User: The target is an inorganic diphosphatase from the Terrabacteria group, possibly one domain of the full protein, and the binder is a 74-residue minibinder.
Target sequence: MENYLGKRVNVIIDRPLGSNHPKYNLIYTLNYGYIPNTISGDGKEFDCYIIGEFEPLKKYEGYVVAIIKRENDVEDKLVVCREFNKYNKDQIKSLVEFQERFFKSQVVTMIK
Starting binder sequence: EKLMEKVKKKSPEKVRLFMEAFAEQKKNRQRALELLLKRPESEQKKERTKQIKQYIKHFNDNYSEASKILKEKQ

Structure prediction before any mutation:
Amino acid sequence: MENYLGKRVNVIIDRPLGSNHPKYNLIYTLNYGYIPNTISGDGKEFDCYIIGEFEPLKKYEGYVVAIIKRENDVEDKLVVCREFNKYNKDQIKSLVEFQERFFKSQVVTMIK
Amino acid sequence: EKLMEKVKKKSPEKVRLFMEAFAEQKKNRQRALELLLKRPESEQKKERTKQIKQYIKHFNDNYSEASKILKEKQ
């Protein structure tokens, strides 16, 4: 998973900004999707948050700037954006809080 | 509450970066609200509209307090 940090990836958006969460009474306030043809520890494709974008999307190409490690989930989540050096760890944690507030998780970046 | 105490301990530069992330969160929620308001009326729409508006209000209050903290540090 950590070997994705800093790499450019293509993301398919299956939960666009403004869409309903499938289980919880929650609206996605970020575009959320997955990297096709990847296999995580649970055999599923890696899920990603897109940050720094303010319109609903269908697809996205960007850099992996962080990994979200959840304590009670075997699948880590990636964070993807256009600019590699724009966000620090605390900003990324804040931006994904809308969903991550329901989990115990930590943000891993290349720096700090 | 505890969030603003952590903000008070940050350098002015870190407070500015924190506020930038808040502004992005607000922008995301405003866009989500715009899209939600276009949906046909339903109980789900009403409930989710209330939730987003409450969050935007809490964001505005927190942003205002962070701004005051930043001003006090300068």
How does the starting design sit?

Expert: Everything here, structures and outcomes alike, is computed from predicted interfaces; none of it has been measured. In the model, the binder's helices 2 and 3 cover a surface made of target loops (L17 to N20, Y24 to T29, G52 to P56, K86 to N88) and a target helix running from D90 to R101.

Binder helix 2 does much of the work. E24 hydrogen-bonds to target Y87 and packs on F54 and Y87. Q25 hydrogen-bonds to S94 and packs on L95. A21 packs on Q91, K27 on F54, and N28 on T29 and F54. R31 forms a salt bridge with target E55, and L35 rests on L17 and P56. In the loop after it, R39 hydrogen-bonds to N20 and to the backbone of G18. On helix 3, R48 hydrogen-bonds to N20 and N25, while I52 packs on I27. Near the binder's start, K10 pairs with D90. This design is the first incumbent.

User: Take Q25N with I52V, one mutation on helix 2 and one on helix 3. How does the candidate do?

Expert: It is predicted to bind much more weakly, so the incumbent stays. Q25 had reached S94 and L95, and I52 had packed on I27. With both side chains shortened, the model finds no placement it trusts, so there are no new contacts to read. The loss can't be assigned to either mutation.

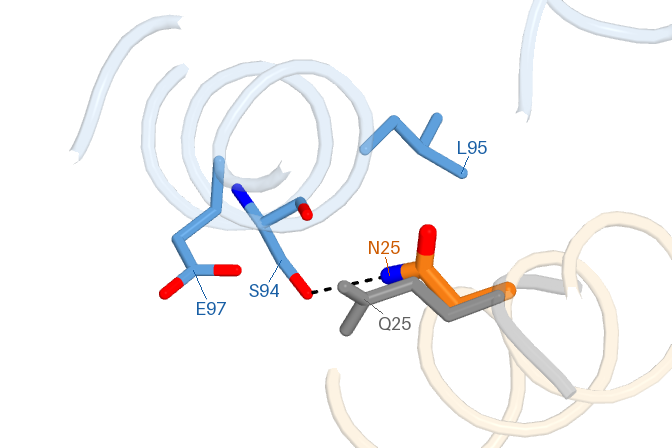
Close-up of Q25N, with the old side chain gray, the new one orange, and target residues S94, L95 and E97 blue. Dashes in these pictures mark polar contacts in a single prediction; the text follows the consensus of the predictions, so the two can differ.

User: What about I52Q alone, against the same starting design?

Expert: This candidate ranks far worse, and I52 is kept. The isoleucine had packed on target I27, a greasy contact on both sides. Glutamine is similar in length but polar, which probably suits that neighbor poorly. Again the model gives no dependable pose, so the reason is an inference from what I52 did before.

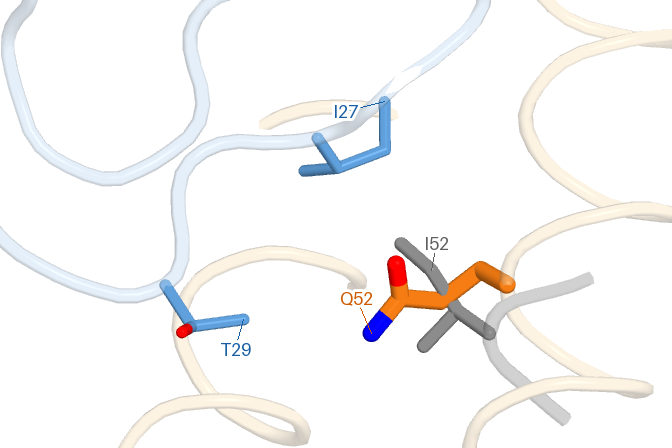
Close-up of I52Q near target residues I27 and T29.

User: Next is E24P, in the middle of helix 2.

Expert: E24P is computed to be strongly unfavorable, and the incumbent stands. E24 had hydrogen-bonded to Y87 while packing on F54 and Y87. P24 still packs on Y87, and adds Q91 and L95, but the hydrogen bond and the F54 contact are gone. Nearby contacts shift too: A21 leaves Q91, and R31 no longer packs on target E55. A likely reason is that proline's side chain has nothing to hydrogen-bond with.

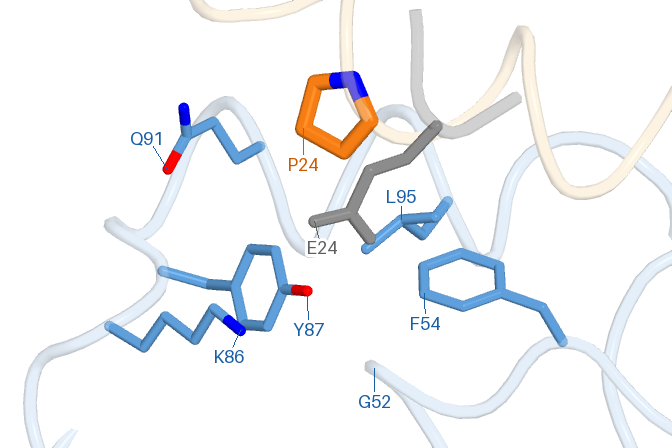
Close-up of E24P with target residues G52, F54, K86, Y87, Q91 and L95.

User: Then Q25F together with R29Y, two aromatic side chains on helix 2.

Expert: The pair is less likely to bind, by the model, and isn't carried forward. F25 packs on S94 and L95 but gives up Q25's hydrogen bond to S94. Y29 packs on T29, just as R29 did. Elsewhere, N28 loses its packing on T29, and Q44 its hydrogen bond to N20. The lost polar contact at S94 may contribute, but the two mutations were not separated.

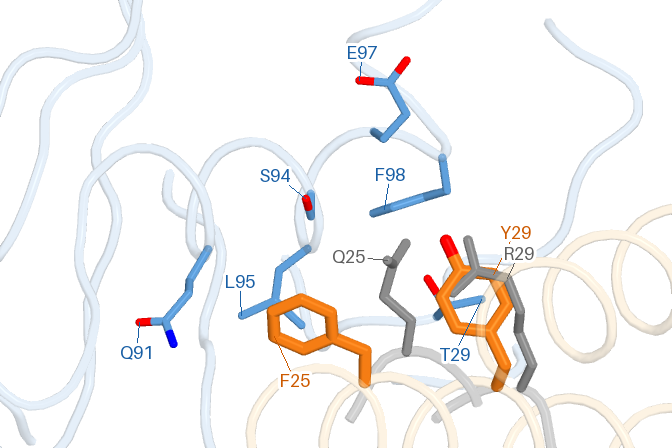
Close-up of Q25F and R29Y with target residues T29, Q91, S94, L95, E97 and F98.

User: E72A is near the far end of helix 3. What does it do?

Expert: It ranks better, so the incumbent now carries E72A. Neither E72 nor A72 has a steady contact with the target. Other contacts do move: F18 now packs on D90, and E24 gains a hydrogen bond to the backbone of G52 and packs on L95, while Q25 loses its packing there. How a change at position 72 would cause this is not something the contacts explain.

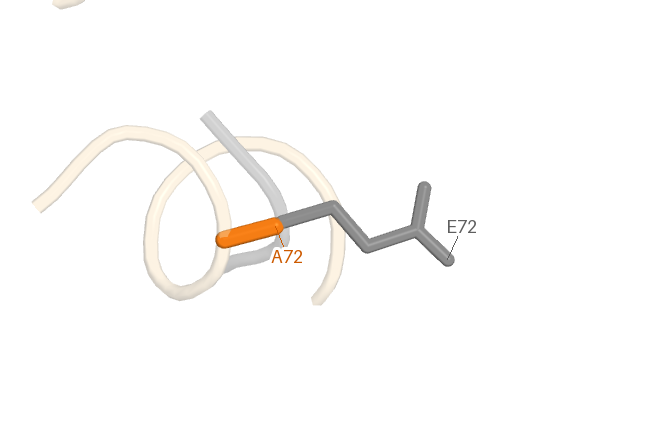
Close-up of E72A, where no target residue is close enough to be drawn.

User: Add Y55E and H58L to that, both on helix 3.

Expert: The candidate is expected to help, and both mutations join E72A in the incumbent. Y55 had hydrogen-bonded to target R101; E55 only grazes it in this model. Position 58 has no steady target contact before or after. A negative charge near R101's positive one could be an advantage, but the contacts alone don't show it, and H58L may share the credit.

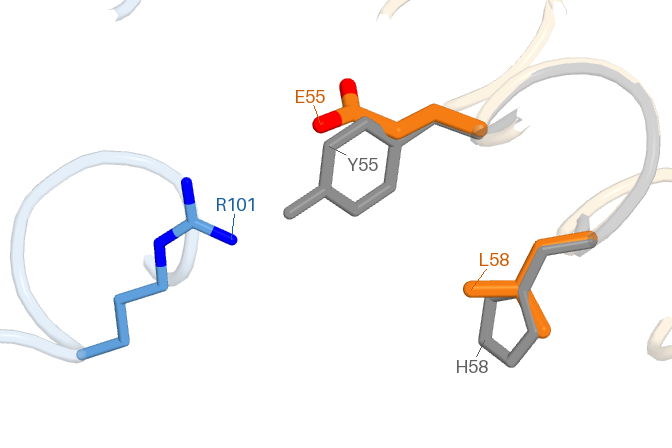
Close-up of Y55E and H58L with target residue R101.

User: Now L36I on helix 2 with R48D on helix 3.

Expert: It ranks level with the incumbent, which is therefore unchanged. I36 packs on I27, where L36 made only slight contact. D48 keeps a hydrogen bond to N20 and packing on I27, but loses R48's hydrogen bond to N25. Q44 picks up a hydrogen bond to N25, and Q51 packs on I27. These gains may offset the loss, so the pair doesn't show what either mutation does alone.

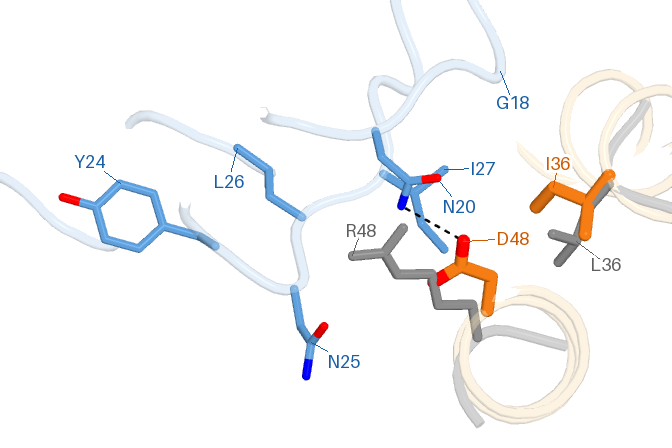
Close-up of R48D and L36I with target residues G18, N20, Y24, N25, L26 and I27.

User: And L35I with R48N?

Expert: Again there is no real difference in the predicted ranking, and neither mutation is adopted. I35 keeps L35's packing on L17 and P56 and adds G18. N48 holds the hydrogen bond to N25 and the packing on I27, but drops the contacts with N20. Asparagine is polar like arginine, though shorter and uncharged, which may be why part of the role survives.

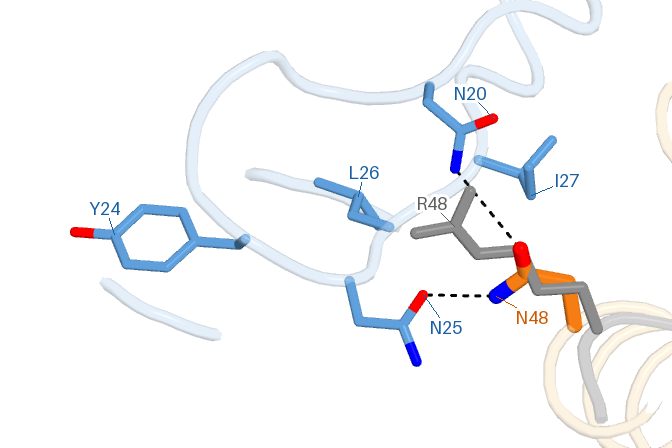
Close-up of R48N with target residues N20, Y24, N25, L26 and I27.

User: Try E24N alongside L36V, both on helix 2.

Expert: This one is predicted to bind far more weakly, and the incumbent stays. E24 had hydrogen bonds to Y87 and to the backbone of G52, plus packing on F54, Y87 and L95. N24 packs only on F54 and L95, with no hydrogen bond. V36 does gain packing on I27, while R48 loses its packing on N20. Asparagine is shorter than glutamate and uncharged, which may be why it can't stand in, though the pair alone doesn't prove that position 24 is to blame.

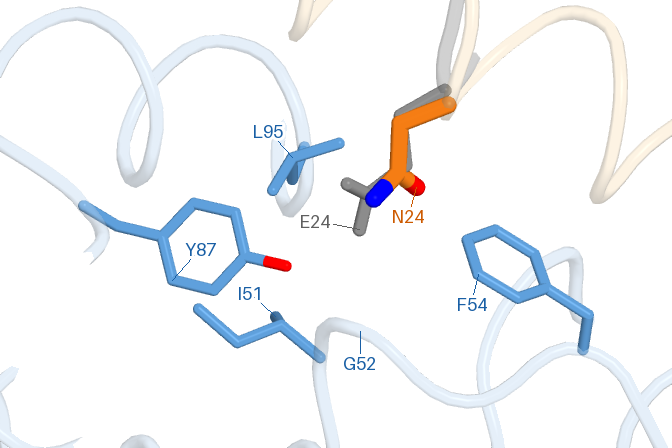
Close-up of E24N with target residues I51, G52, F54, Y87 and L95.

User: What does E24A do by itself?

Expert: E24A is much less likely to bind, by the model, and is not kept. A24 only brushes F54 and L95; both hydrogen bonds and the contact with Y87 disappear. L17 also stops packing on Q91. Alanine is small and nonpolar, so the simplest inference is that it can't replace what glutamate does here.

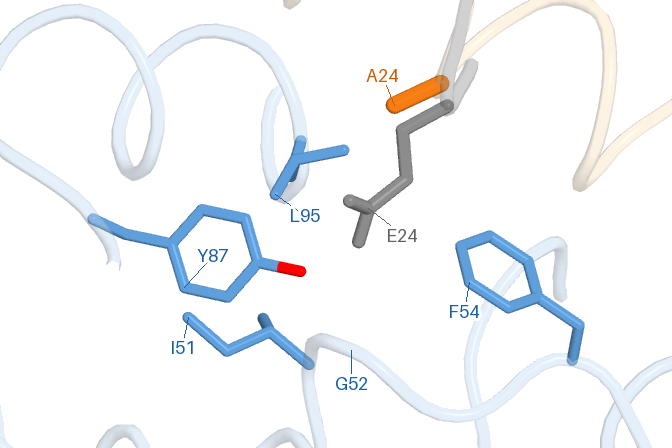
Close-up of E24A with target residues I51, G52, F54, Y87 and L95.

User: E24P was tried on the starting design. How does it do on the current incumbent?

Expert: It is computed to be heavily unfavorable here too, so E24 remains. P24 packs on Y87 and L95 but loses F54 and both hydrogen bonds. L17 gives up its backbone hydrogen bond to Q91, though E20's backbone now makes one there, and F18 leaves D90. R29 also ends up near R101, a like charge. As with the alanine, the missing hydrogen bonds are the likeliest common thread.

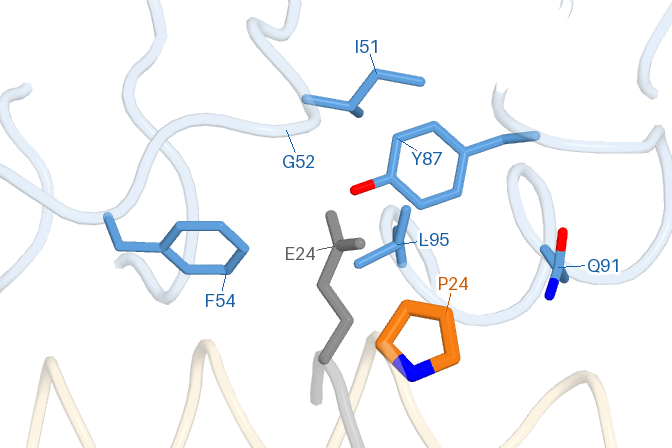
Close-up of E24P on the current incumbent, with target residues I51, G52, F54, Y87, Q91 and L95.

User: Next, Q25T.

Expert: Q25T ranks worse, and Q25 is retained. In the incumbent, Q25 hydrogen-bonds to the backbone of S94 and packs on that residue. T25 merely skims S94 and L95. Threonine is polar too, but shorter, so it probably falls short of the same contact. K6 gains a salt bridge with D90, yet that doesn't rescue the candidate.

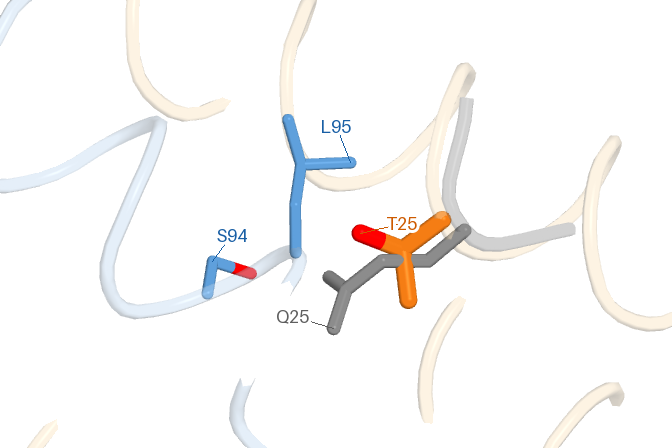
Close-up of Q25T with target residues S94 and L95.

User: A21V on helix 2 and R39G in the loop, together?

Expert: The pair is expected to hurt, and the incumbent is unchanged. V21 actually packs more widely than A21, touching S94 and L95 as well as Q91. G39, with no side chain, loses R39's hydrogen bonds to N20 and to the backbone of G18. That loss is the more obvious suspect, but A21V was not tested alone.

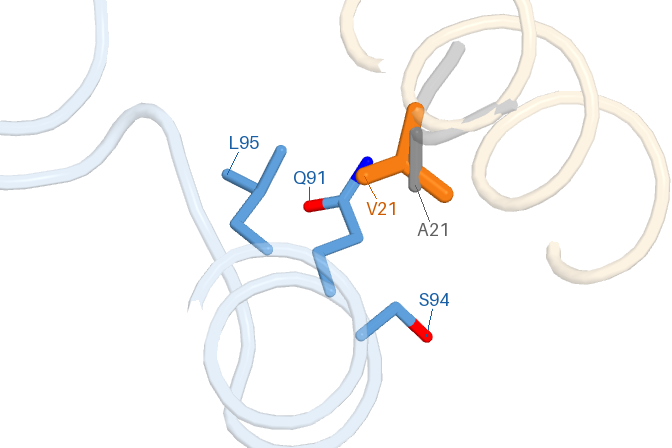
Close-up of A21V with target residues Q91, S94 and L95.

User: Now E55F, at a position that has already changed once.

Expert: E55F is predicted to bind much more weakly, so the glutamate stays. E55 had only light contact with R101, and F55 has no steady contact at all. Phenylalanine can neither pair with R101's charge nor hydrogen-bond to it, unlike the glutamate and the original tyrosine. Contacts also reshuffle elsewhere: F18 leaves D90, and R39 loses its hydrogen bond to N20.

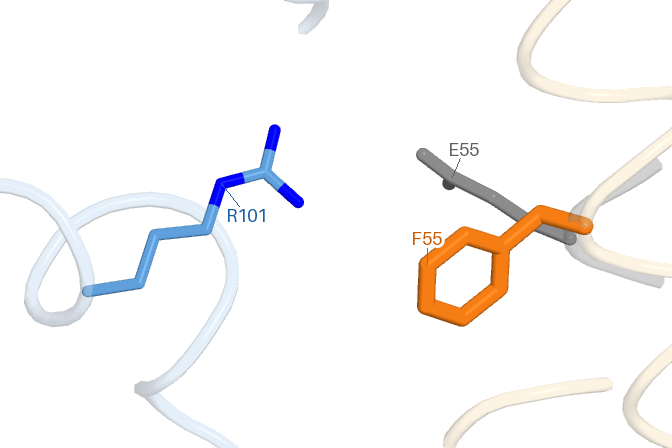
Close-up of E55F with target residue R101.

User: And A32E on helix 2?

Expert: A32E ranks far worse and is dropped. A32 sits lightly against L17, G18, I27 and Y28. With E32 the whole binder settles in a different pose, where this residue packs on Q91 instead. A larger, charged side chain is probably hard to fit where the alanine was.

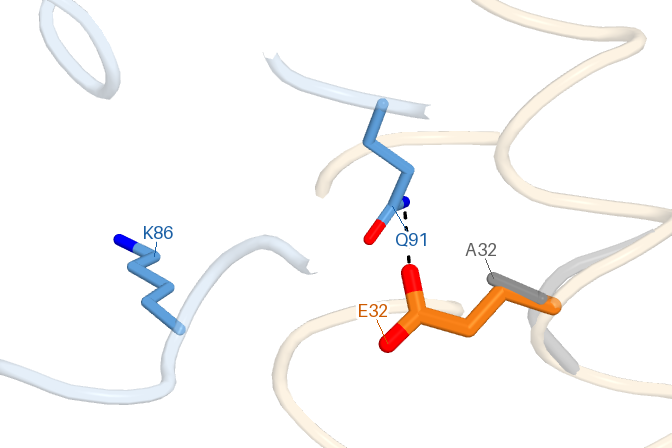
Close-up of A32E, the old binder laid onto the new pose, with target residues K86 and Q91.

User: L35I was paired with R48N earlier. What happens with L35I alone?

Expert: It comes out even with the incumbent, so L35 is left in place. I35 packs on L17 and P56 as the leucine did, and also on G18. The two side chains are equally greasy and the same size, which likely makes them interchangeable here.

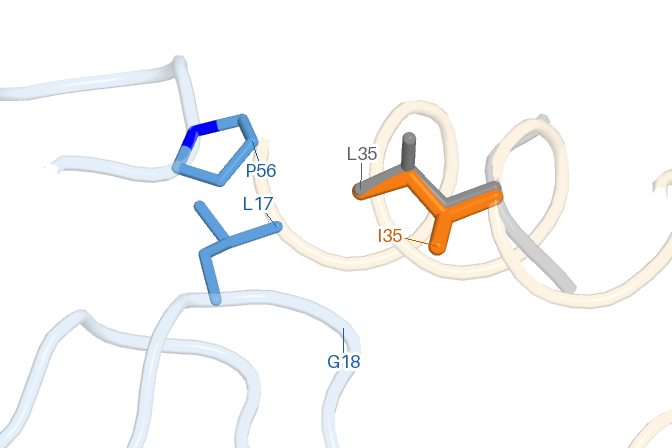
Close-up of L35I with target residues L17, G18 and P56.

User: How about K27R with N28G, neighbors on helix 2?

Expert: The candidate is computed to be favorable, and both mutations enter the incumbent. R27 packs on F54 as K27 did, with the same positive charge. G28 barely meets L17, T29 and F54, where N28 had packed on the last two, and E24 lets go of L95. On paper that is less contact, not more, so the contacts don't account for the gain, and the two mutations can't be told apart.

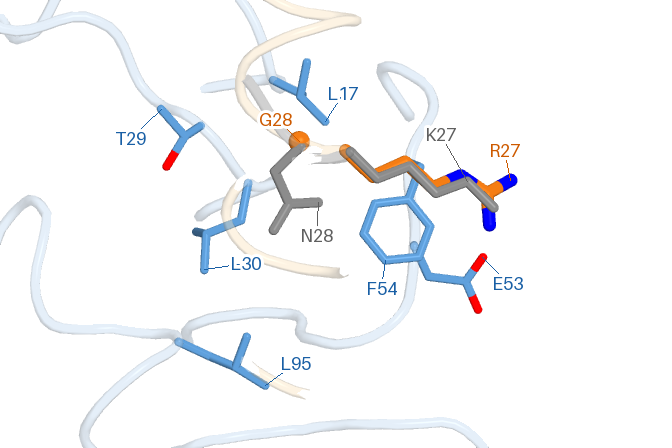
Close-up of N28G and K27R with target residues L17, T29, L30, E53, F54 and L95.

User: Which design comes out best overall, and what does it look like?

Expert: It is the incumbent just formed, the starting design plus E72A, Y55E, H58L, K27R and N28G. It ranks far better than the start, with a confidently predicted interface. E55 now forms a salt bridge with R101, R29 pairs with E97, and K6 pairs with D90.
Final binder sequence: EKLMEKVKKKSPEKVRLFMEAFAEQKRGRQRALELLLKRPESEQKKERTKQIKQEIKLFNDNYSEASKILKAKQ

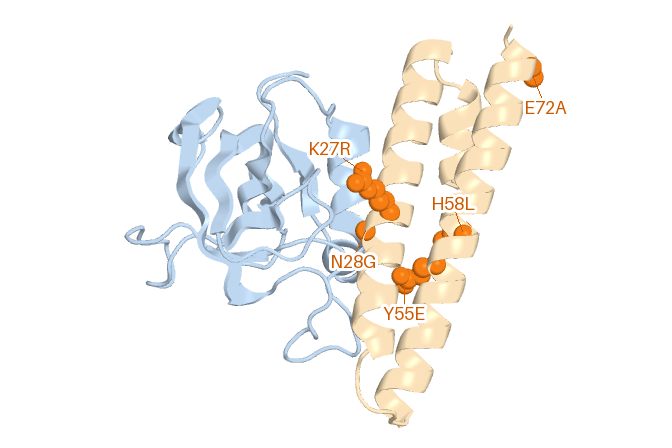
The whole final complex, target pale blue and binder pale orange, with side chains that differ from the start as orange spheres.

User: So what does this target want from a binder?

Expert: The predictions favor a glutamate at binder position 24 most clearly: alanine and proline each fare far worse alone, and asparagine does so alongside L36V. It should reach Y87 and pack beside F54. At position 25, they favor glutamine for S94; threonine is worse, while asparagine and phenylalanine were tried only in losing pairs.

Position 52 needs a greasy side chain against I27. Glutamine does badly there, and valine remains unresolved. Position 35 also wants a greasy one, with leucine and isoleucine equally good over L17 and P56. Position 32 favors something small, since glutamate shifts the whole pose.

Near R101, position 55 favors a side chain that can pair with or hydrogen-bond to the arginine, and phenylalanine is one to avoid. Position 48 looks more tolerant, as aspartate and asparagine both hold level in pairs. Keeping R39 near G18 and N20 seems prudent, though its loss was seen only together with A21V. R31's salt bridge with target E55 is in both the first and final models, but was never tested by mutation.

The gains with E72A, and with K27R and N28G together, are a caution: a predicted improvement need not come with a visible new contact at the mutated residue. Whether any of these designs truly binds is still unknown.